# Reading Mutations in a Minibinder Against a Sel1 Repeat Protein

The target is a Sel1 repeat family protein from Erysipelotrichaceae.

Target sequence: MDPQLLDQLKAEYNTLLEQGKLFDALPLIRQAAHWADFDSQVLAERIYFHNAYHHPRKDTAAYEYAMLAAMNGDPASMYDLSWLYRFGHGTVHDAKKAVYWLQKAADAGVPEALDDLGLCYLQARGVERDVQKASQLFKKAIEQGLDQPASKHLSMAEKMIEKGNTQ

Starting minibinder sequence: MSEESREILEDIAYRVRRLIKRFRKNNKRFRESIVEQLSFGYFVRLARSANPELAALTLEEIREYFKELV

Folding the sequences together gives this model.
């Protein structure tokens, strides 16, 4: 791939984005993403996952770009990919793969992933139930600035621990 | 709408407001109308996946909640 052609393509789509012309920019963003440009892969993921593009509304495209950007290290795409596996959007439902990508996102500093992973342990989704680990994950999510819903989830976990301690 | 669904929407709105902050910090190239469009799309996706009552909302109804909460 000629680096100067890639730079020209990105300059063009960035100009279109600054003008508010999302639908004109999208084909150029997709092309740059197919040329392995990470920034463009992340932009394509955001557009398809957030369902902001009205013409091609495809869960398959959301899954494909989320996988591409997540594999190349985008933490938000790791979290989005976990969500797609959890609900079977654009892919087959897979609770274990959802947990795998939640763990990757949590390790990469996504507080929402810590909270969702905590729920997986609290509810035994894709992992064996572990209320103590869920509590620790909720606390960490709160420490990273996600007060809601993690505070509600922590309270639920603490009540389960307290009840188990009295039996 | 049930109290449970309302609480879910408020939690979703909180997550969307955090997304907006990170998006603006990392993507100054976007005009505000694009930021709003992408934020609304995220709100819709999360709301419609949350439970059957929220999944049944029209886009117009979801947009009114978005304006109120986000």

All structures and binding effects described here are predicted by computation rather than measured in a laboratory.

## Round 1: R31S+S49N

The starting design is our first baseline. Its loop residue Arg31 hydrogen-bonds to the backbone of target Glu18 and lies against Gln19 and Gly20. In binder helix 2, Ser49 touches target Trp83 and Phe87.

The predicted binding outlook for R31S+S49N is strongly positive, and the pair enters the baseline. Ser31 makes a backbone-to-backbone hydrogen bond with target Leu17, while Asn49 keeps both aromatic neighbors and hydrogen-bonds to target His89. Either bond may help, but the credit cannot be divided.

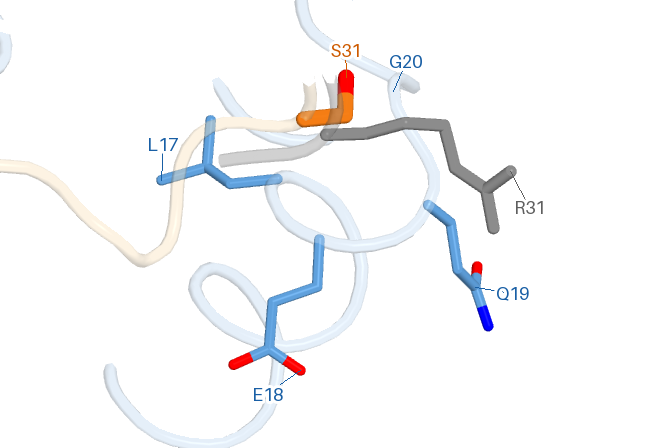
R31S, with the old side chain in gray, the new one in orange and target Leu17, Glu18, Gln19 and Gly20 in blue. The close-ups each come from a single predicted structure, whose polar contacts are dashed; only those that persist from model to model count as bonds in the text.

## Round 2: R29Q

In the binder's loop, Arg29 forms a salt bridge with target Asp39, hydrogen-bonds to Asn14 and the Glu18 backbone, and touches Leu17 and Leu43.

R29Q is predicted to favor complex formation and is carried forward. Gln29 gives up the salt bridge but keeps the backbone bond and rests against target Asn14 and Leu17. A shorter, neutral side chain may suit this partly nonpolar patch, though the contacts do not clearly explain the gain.

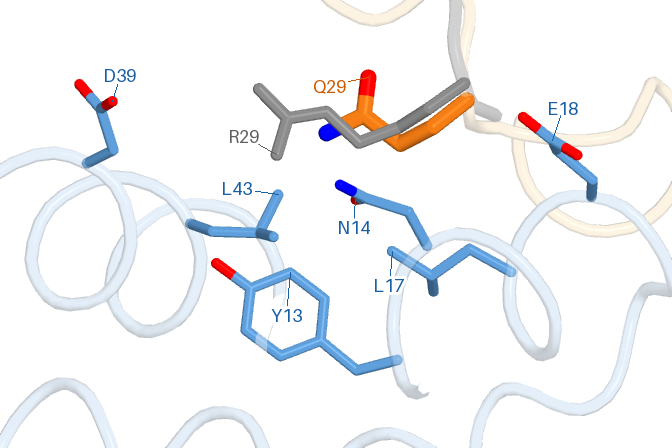
R29Q beside target Asn14, Leu17, Glu18 and Asp39.

## Round 3: N49T

Binder Asn49 sits against target Trp83 and Phe87 and hydrogen-bonds to His89.

The N49T mutation leaves the binder's predicted affinity about the same, so the baseline keeps asparagine. Thr49 touches both aromatic rings but loses the hydrogen bond, suggesting that this bond contributes little.

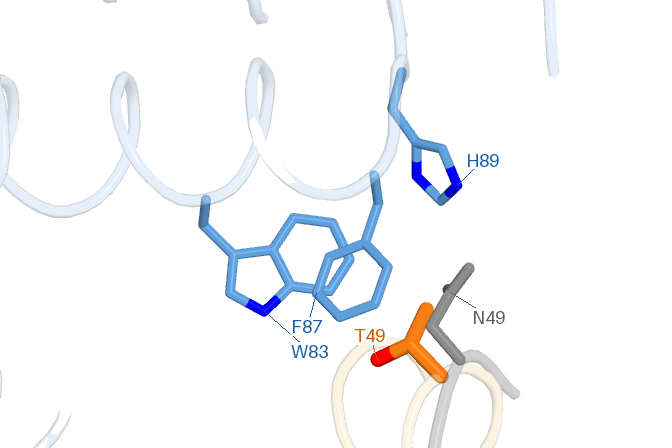
N49T beside target Trp83, Phe87 and His89.

## Round 4: R15K

Arg15, in binder helix 1, forms salt bridges with target Asp115 and Asp116, hydrogen-bonds to Tyr79 and touches Glu112.

For R15K, the computed binding outlook is strongly negative. Lys15 retains only the bridge to target Asp116. Positive charge alone seems insufficient: arginine's broad guanidinium group can engage several partners in a way that lysine's compact amine does not reproduce.

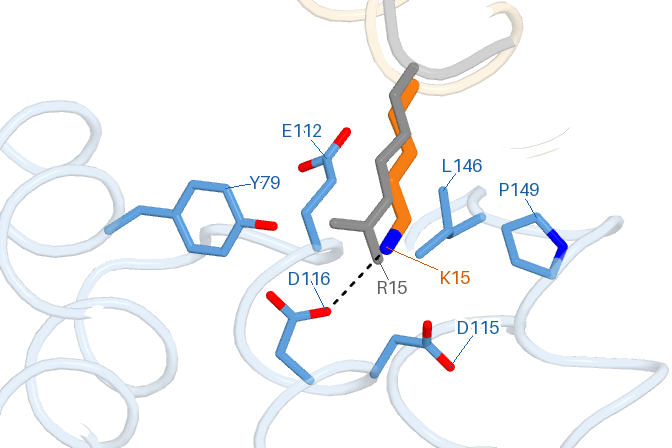
R15K with target Tyr79, Glu112, Asp115 and Asp116.

## Round 5: D11Y+R15I

In binder helix 1, Asp11 touches target Pro149 and pairs with Lys152. One turn along, Arg15 engages the target's acidic cluster.

D11Y+R15I is expected to strongly disfavor complex formation. Tyr11 keeps only the proline contact, and Ile15 merely grazes target Glu112 and Leu146. Lost charge pairing is the likely cause, although neither mutation is tested alone.

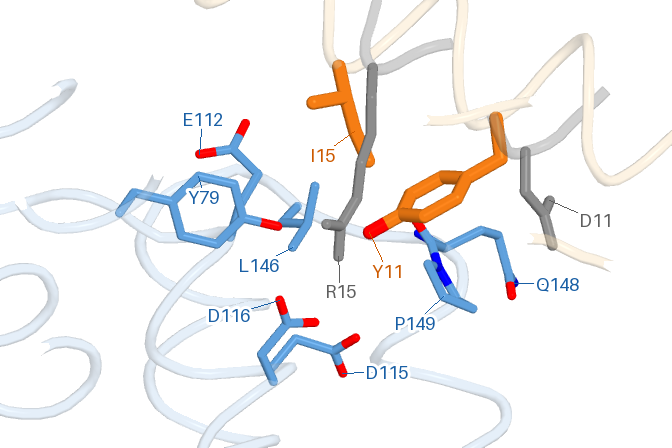
D11Y+R15I with target Glu112, Asp115, Asp116, Leu146 and Pro149.

## Round 6: I34N

Ile34, in binder helix 2, nestles against target Leu17, Gly20 and Leu22.

Within the binder, I34N sharply decreases modelled affinity. Asn34 touches only target Leu22, and binder Gln29 loses its hold on target Asn14, Leu17 and Glu18. A polar amide probably fits this hydrophobic patch poorly, unsettling the neighboring loop.

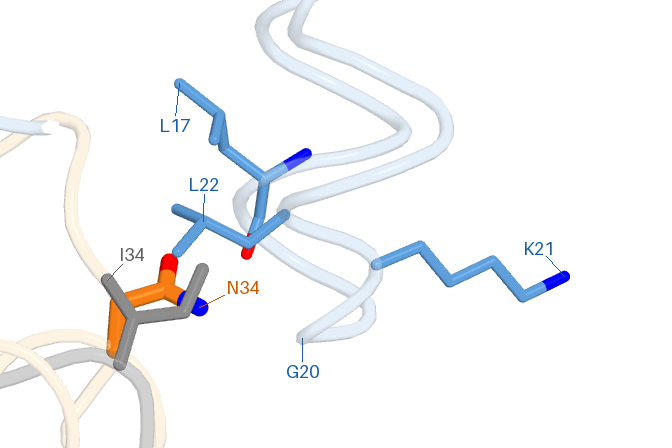
I34N near target Leu17, Gly20, Lys21 and Leu22.

## Round 7: L38K+Y42F

Both positions lie in binder helix 2. Leu38 contacts target Ile47 and His50. Tyr42 leans on target Phe49 and His50, sharing a backbone hydrogen bond with the latter.

The modelled binding outlook for L38K+Y42F is strongly negative. The variant cannot be placed reliably on the target, so its contacts are unknown. Burying lysine's charge could be costly, but removal of the tyrosine hydroxyl may also matter.

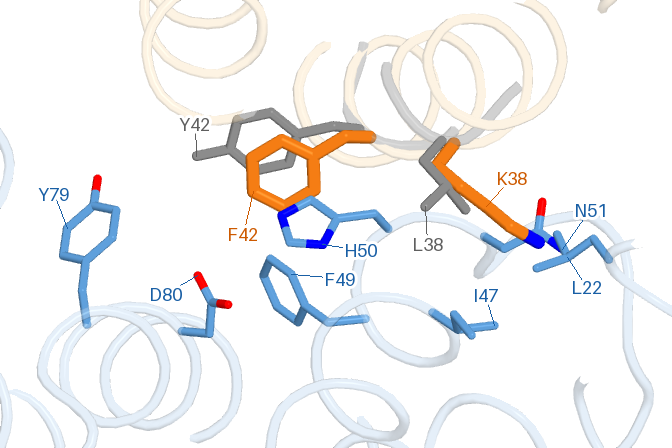
L38K+Y42F laid onto the earlier design's pose, with target Ile47, Phe49, His50 and Tyr79.

## Round 8: F30I

From the binder's loop, Phe30 reaches target Leu17 and Leu43.

F30I is predicted to disfavor complex formation. Ile30 keeps only Leu17, and binder Phe23 loses contact with target His50. Isoleucine is hydrophobic, but apparently too short to span both leucines as the ring does.

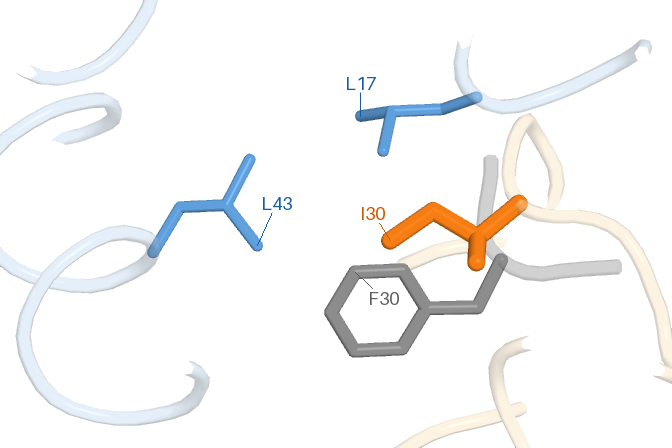
F30I with target Leu17 and Leu43.

## Round 9: F30Q

This mutation puts glutamine in place of the same binder Phe30, which spans target Leu17 and Leu43.

F30Q greatly decreases the binder's computed affinity. Gln30 also keeps only Leu17, while binder Phe23 parts from target Arg46 and His50, and binder Gln29 from target Asn14. The larger penalty than with isoleucine suggests that both reach and hydrophobicity count here.

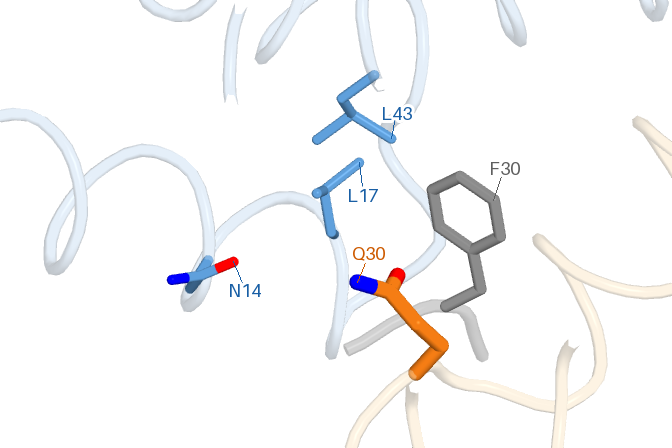
F30Q with target Asn14, Leu17 and Leu43.

## Round 10: N27W+S31T

In the binder's loop, Asn27 only brushes target Leu43. Ser31 bonds to the backbone of target Leu17 and touches Glu18.

The predicted binding outlook for N27W+S31T is neutral, and the baseline stands. Trp27 spreads over target Val42, Leu43 and Arg46, while Thr31 touches Glu18 and Gly20 but lacks the backbone bond. A gain and a loss may cancel, or neither may matter much.

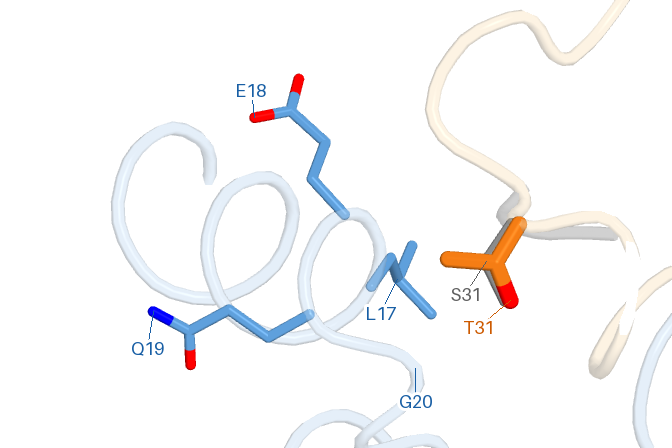
S31T beside target Leu17, Glu18, Gln19 and Gly20.

## Round 11: R15Y

Tyrosine replaces binder Arg15, the partner of target Tyr79, Glu112, Asp115 and Asp116.

R15Y is expected to heavily disfavor complex formation. Tyr15 touches target Glu112 and Pro149 and hydrogen-bonds to Asp115. Its neutral hydroxyl is probably a poor substitute for salt bridges to both aspartates.

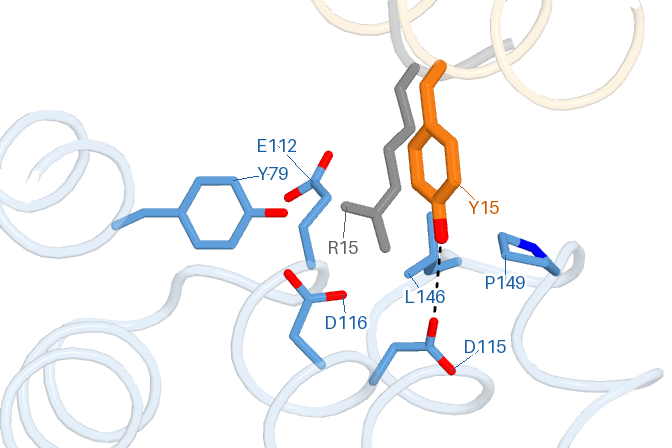
R15Y with target Glu112, Asp115, Asp116 and Pro149.

## Round 12: I34W

Tryptophan takes the place of binder Ile34, which rests on target Leu17, Gly20 and Leu22.

The I34W change steeply lowers predicted affinity for the target. No dependable bound arrangement emerges. The indole may be too bulky, which, together with I34N, suggests a site sensitive to both size and polarity.

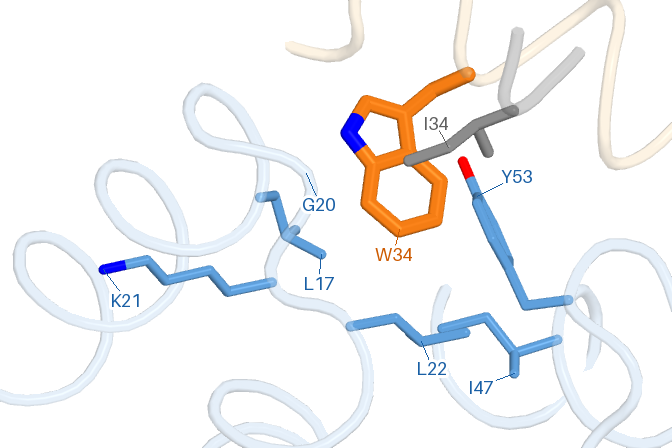
I34W near target Leu17, Gly20, Leu22, Ile47 and Tyr53.

## Round 13: R45V

Arg45, in binder helix 2, forms a salt bridge with target Asp59, hydrogen-bonds to His89 and the Phe49 backbone, and lies along Phe49 and Trp83.

For R45V, the computed binding outlook is strongly negative. The binder's placement becomes uncertain, plausibly because short, nonpolar valine supplies neither arginine's reach nor its polar bonds.

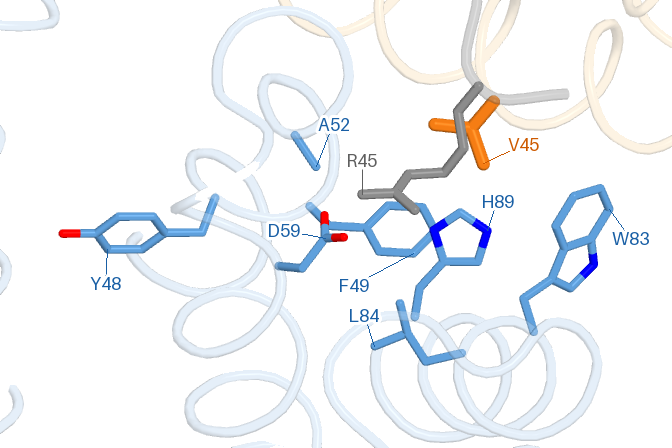
R45V with target Phe49, Asp59, Trp83 and His89.

## Round 14: G41Q

Gly41, in binder helix 2, makes only glancing contact with target His50.

G41Q is predicted to strongly disfavor complex formation. The modelled complex is too uncertain to show new contacts. Glycine may let the helix approach the target closely, so a position with little contact need not have room to spare.

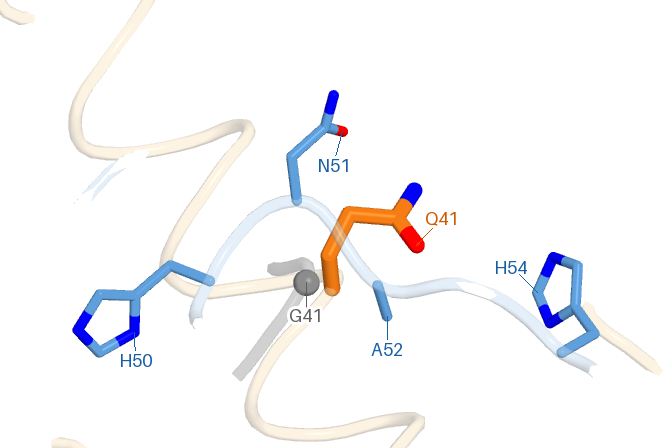
G41Q near target His50, Asn51, Ala52 and His54.

## Round 15: R15S

Serine replaces binder Arg15, which reaches target Tyr79 and the acidic cluster of Glu112, Asp115 and Asp116.

Within the binder, R15S greatly decreases expected affinity. Ser15 makes no lasting target contact, and binder Asp11 loses its salt bridge to target Lys152. Serine is presumably too short, and it has no charge to offer the cluster.

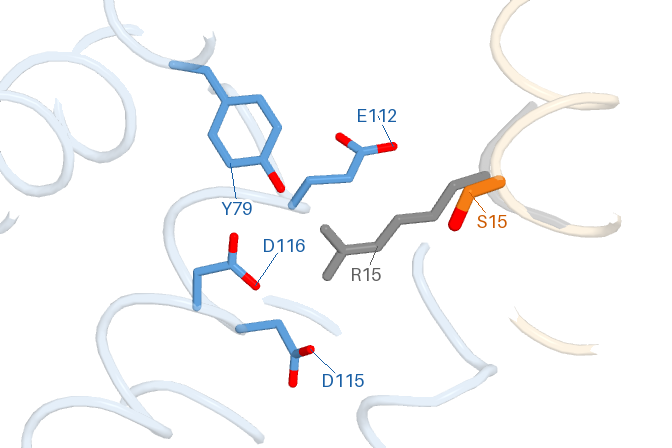
R15S with target Tyr79, Glu112, Asp115 and Asp116.

## Round 16: N27E

Glutamate replaces Asn27, the binder loop residue that just skims target Leu43.

The predicted binding outlook for N27E is positive, and it joins the baseline. Glu27 lies against target Arg46 and forms a salt bridge with it. Binder Phe30 also reaches Arg46, while binder Gln29 gains a hydrogen bond to target Asn14 and contact with Leu43. The complementary charge probably helps seat the whole loop.

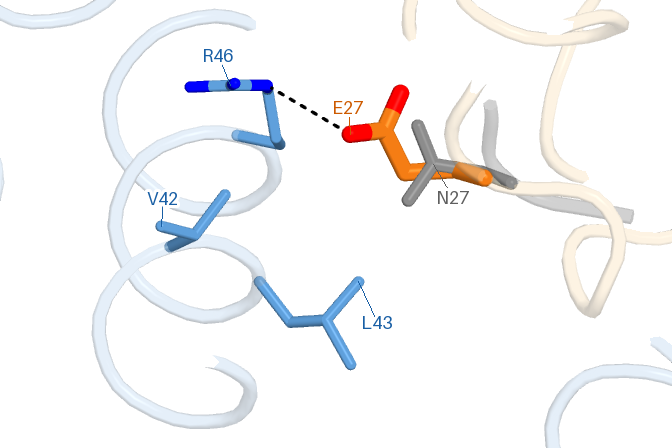
N27E beside target Val42, Leu43 and Arg46.

## What this target wants from a binder

The best design overall carries N27E+R29Q+R31S+S49N and is predicted to bind far better than the start.

Final sequence: MSEESREILEDIAYRVRRLIKRFRKNEKQFSESIVEQLSFGYFVRLARNANPELAALTLEEIREYFKELV

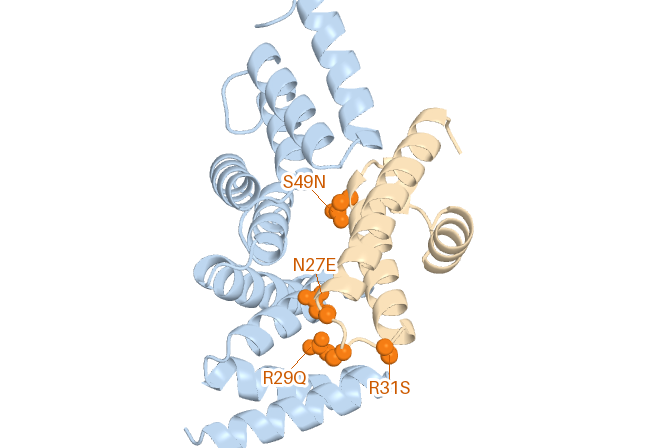
The final complex, with the target in pale blue, the binder in pale orange and side chains that differ from the start as orange spheres.

In binder helix 1, the predictions favor arginine at position 15, facing the target's acidic cluster. Lysine, tyrosine and serine all fare far worse. Binder Asp11, Tyr14, Arg18 and Arg22 extend this contact surface, though none is tested alone.

In the binder's loop, they favor glutamate at 27 opposite target Arg46, glutamine over arginine at 29, and phenylalanine at 30 across target Leu17 and Leu43. Binder Ser31 is favored jointly with Asn49 of helix 2, where threonine does about as well as asparagine.

Elsewhere in helix 2, they favor a medium-sized hydrophobic residue at 34, glycine at 41 and arginine at 45, with Leu38 and Tyr42 retained as a pair. They argue against trimming Arg15 or Arg45, placing polar side chains at 30 or 34, and adding bulk at 34 or 41.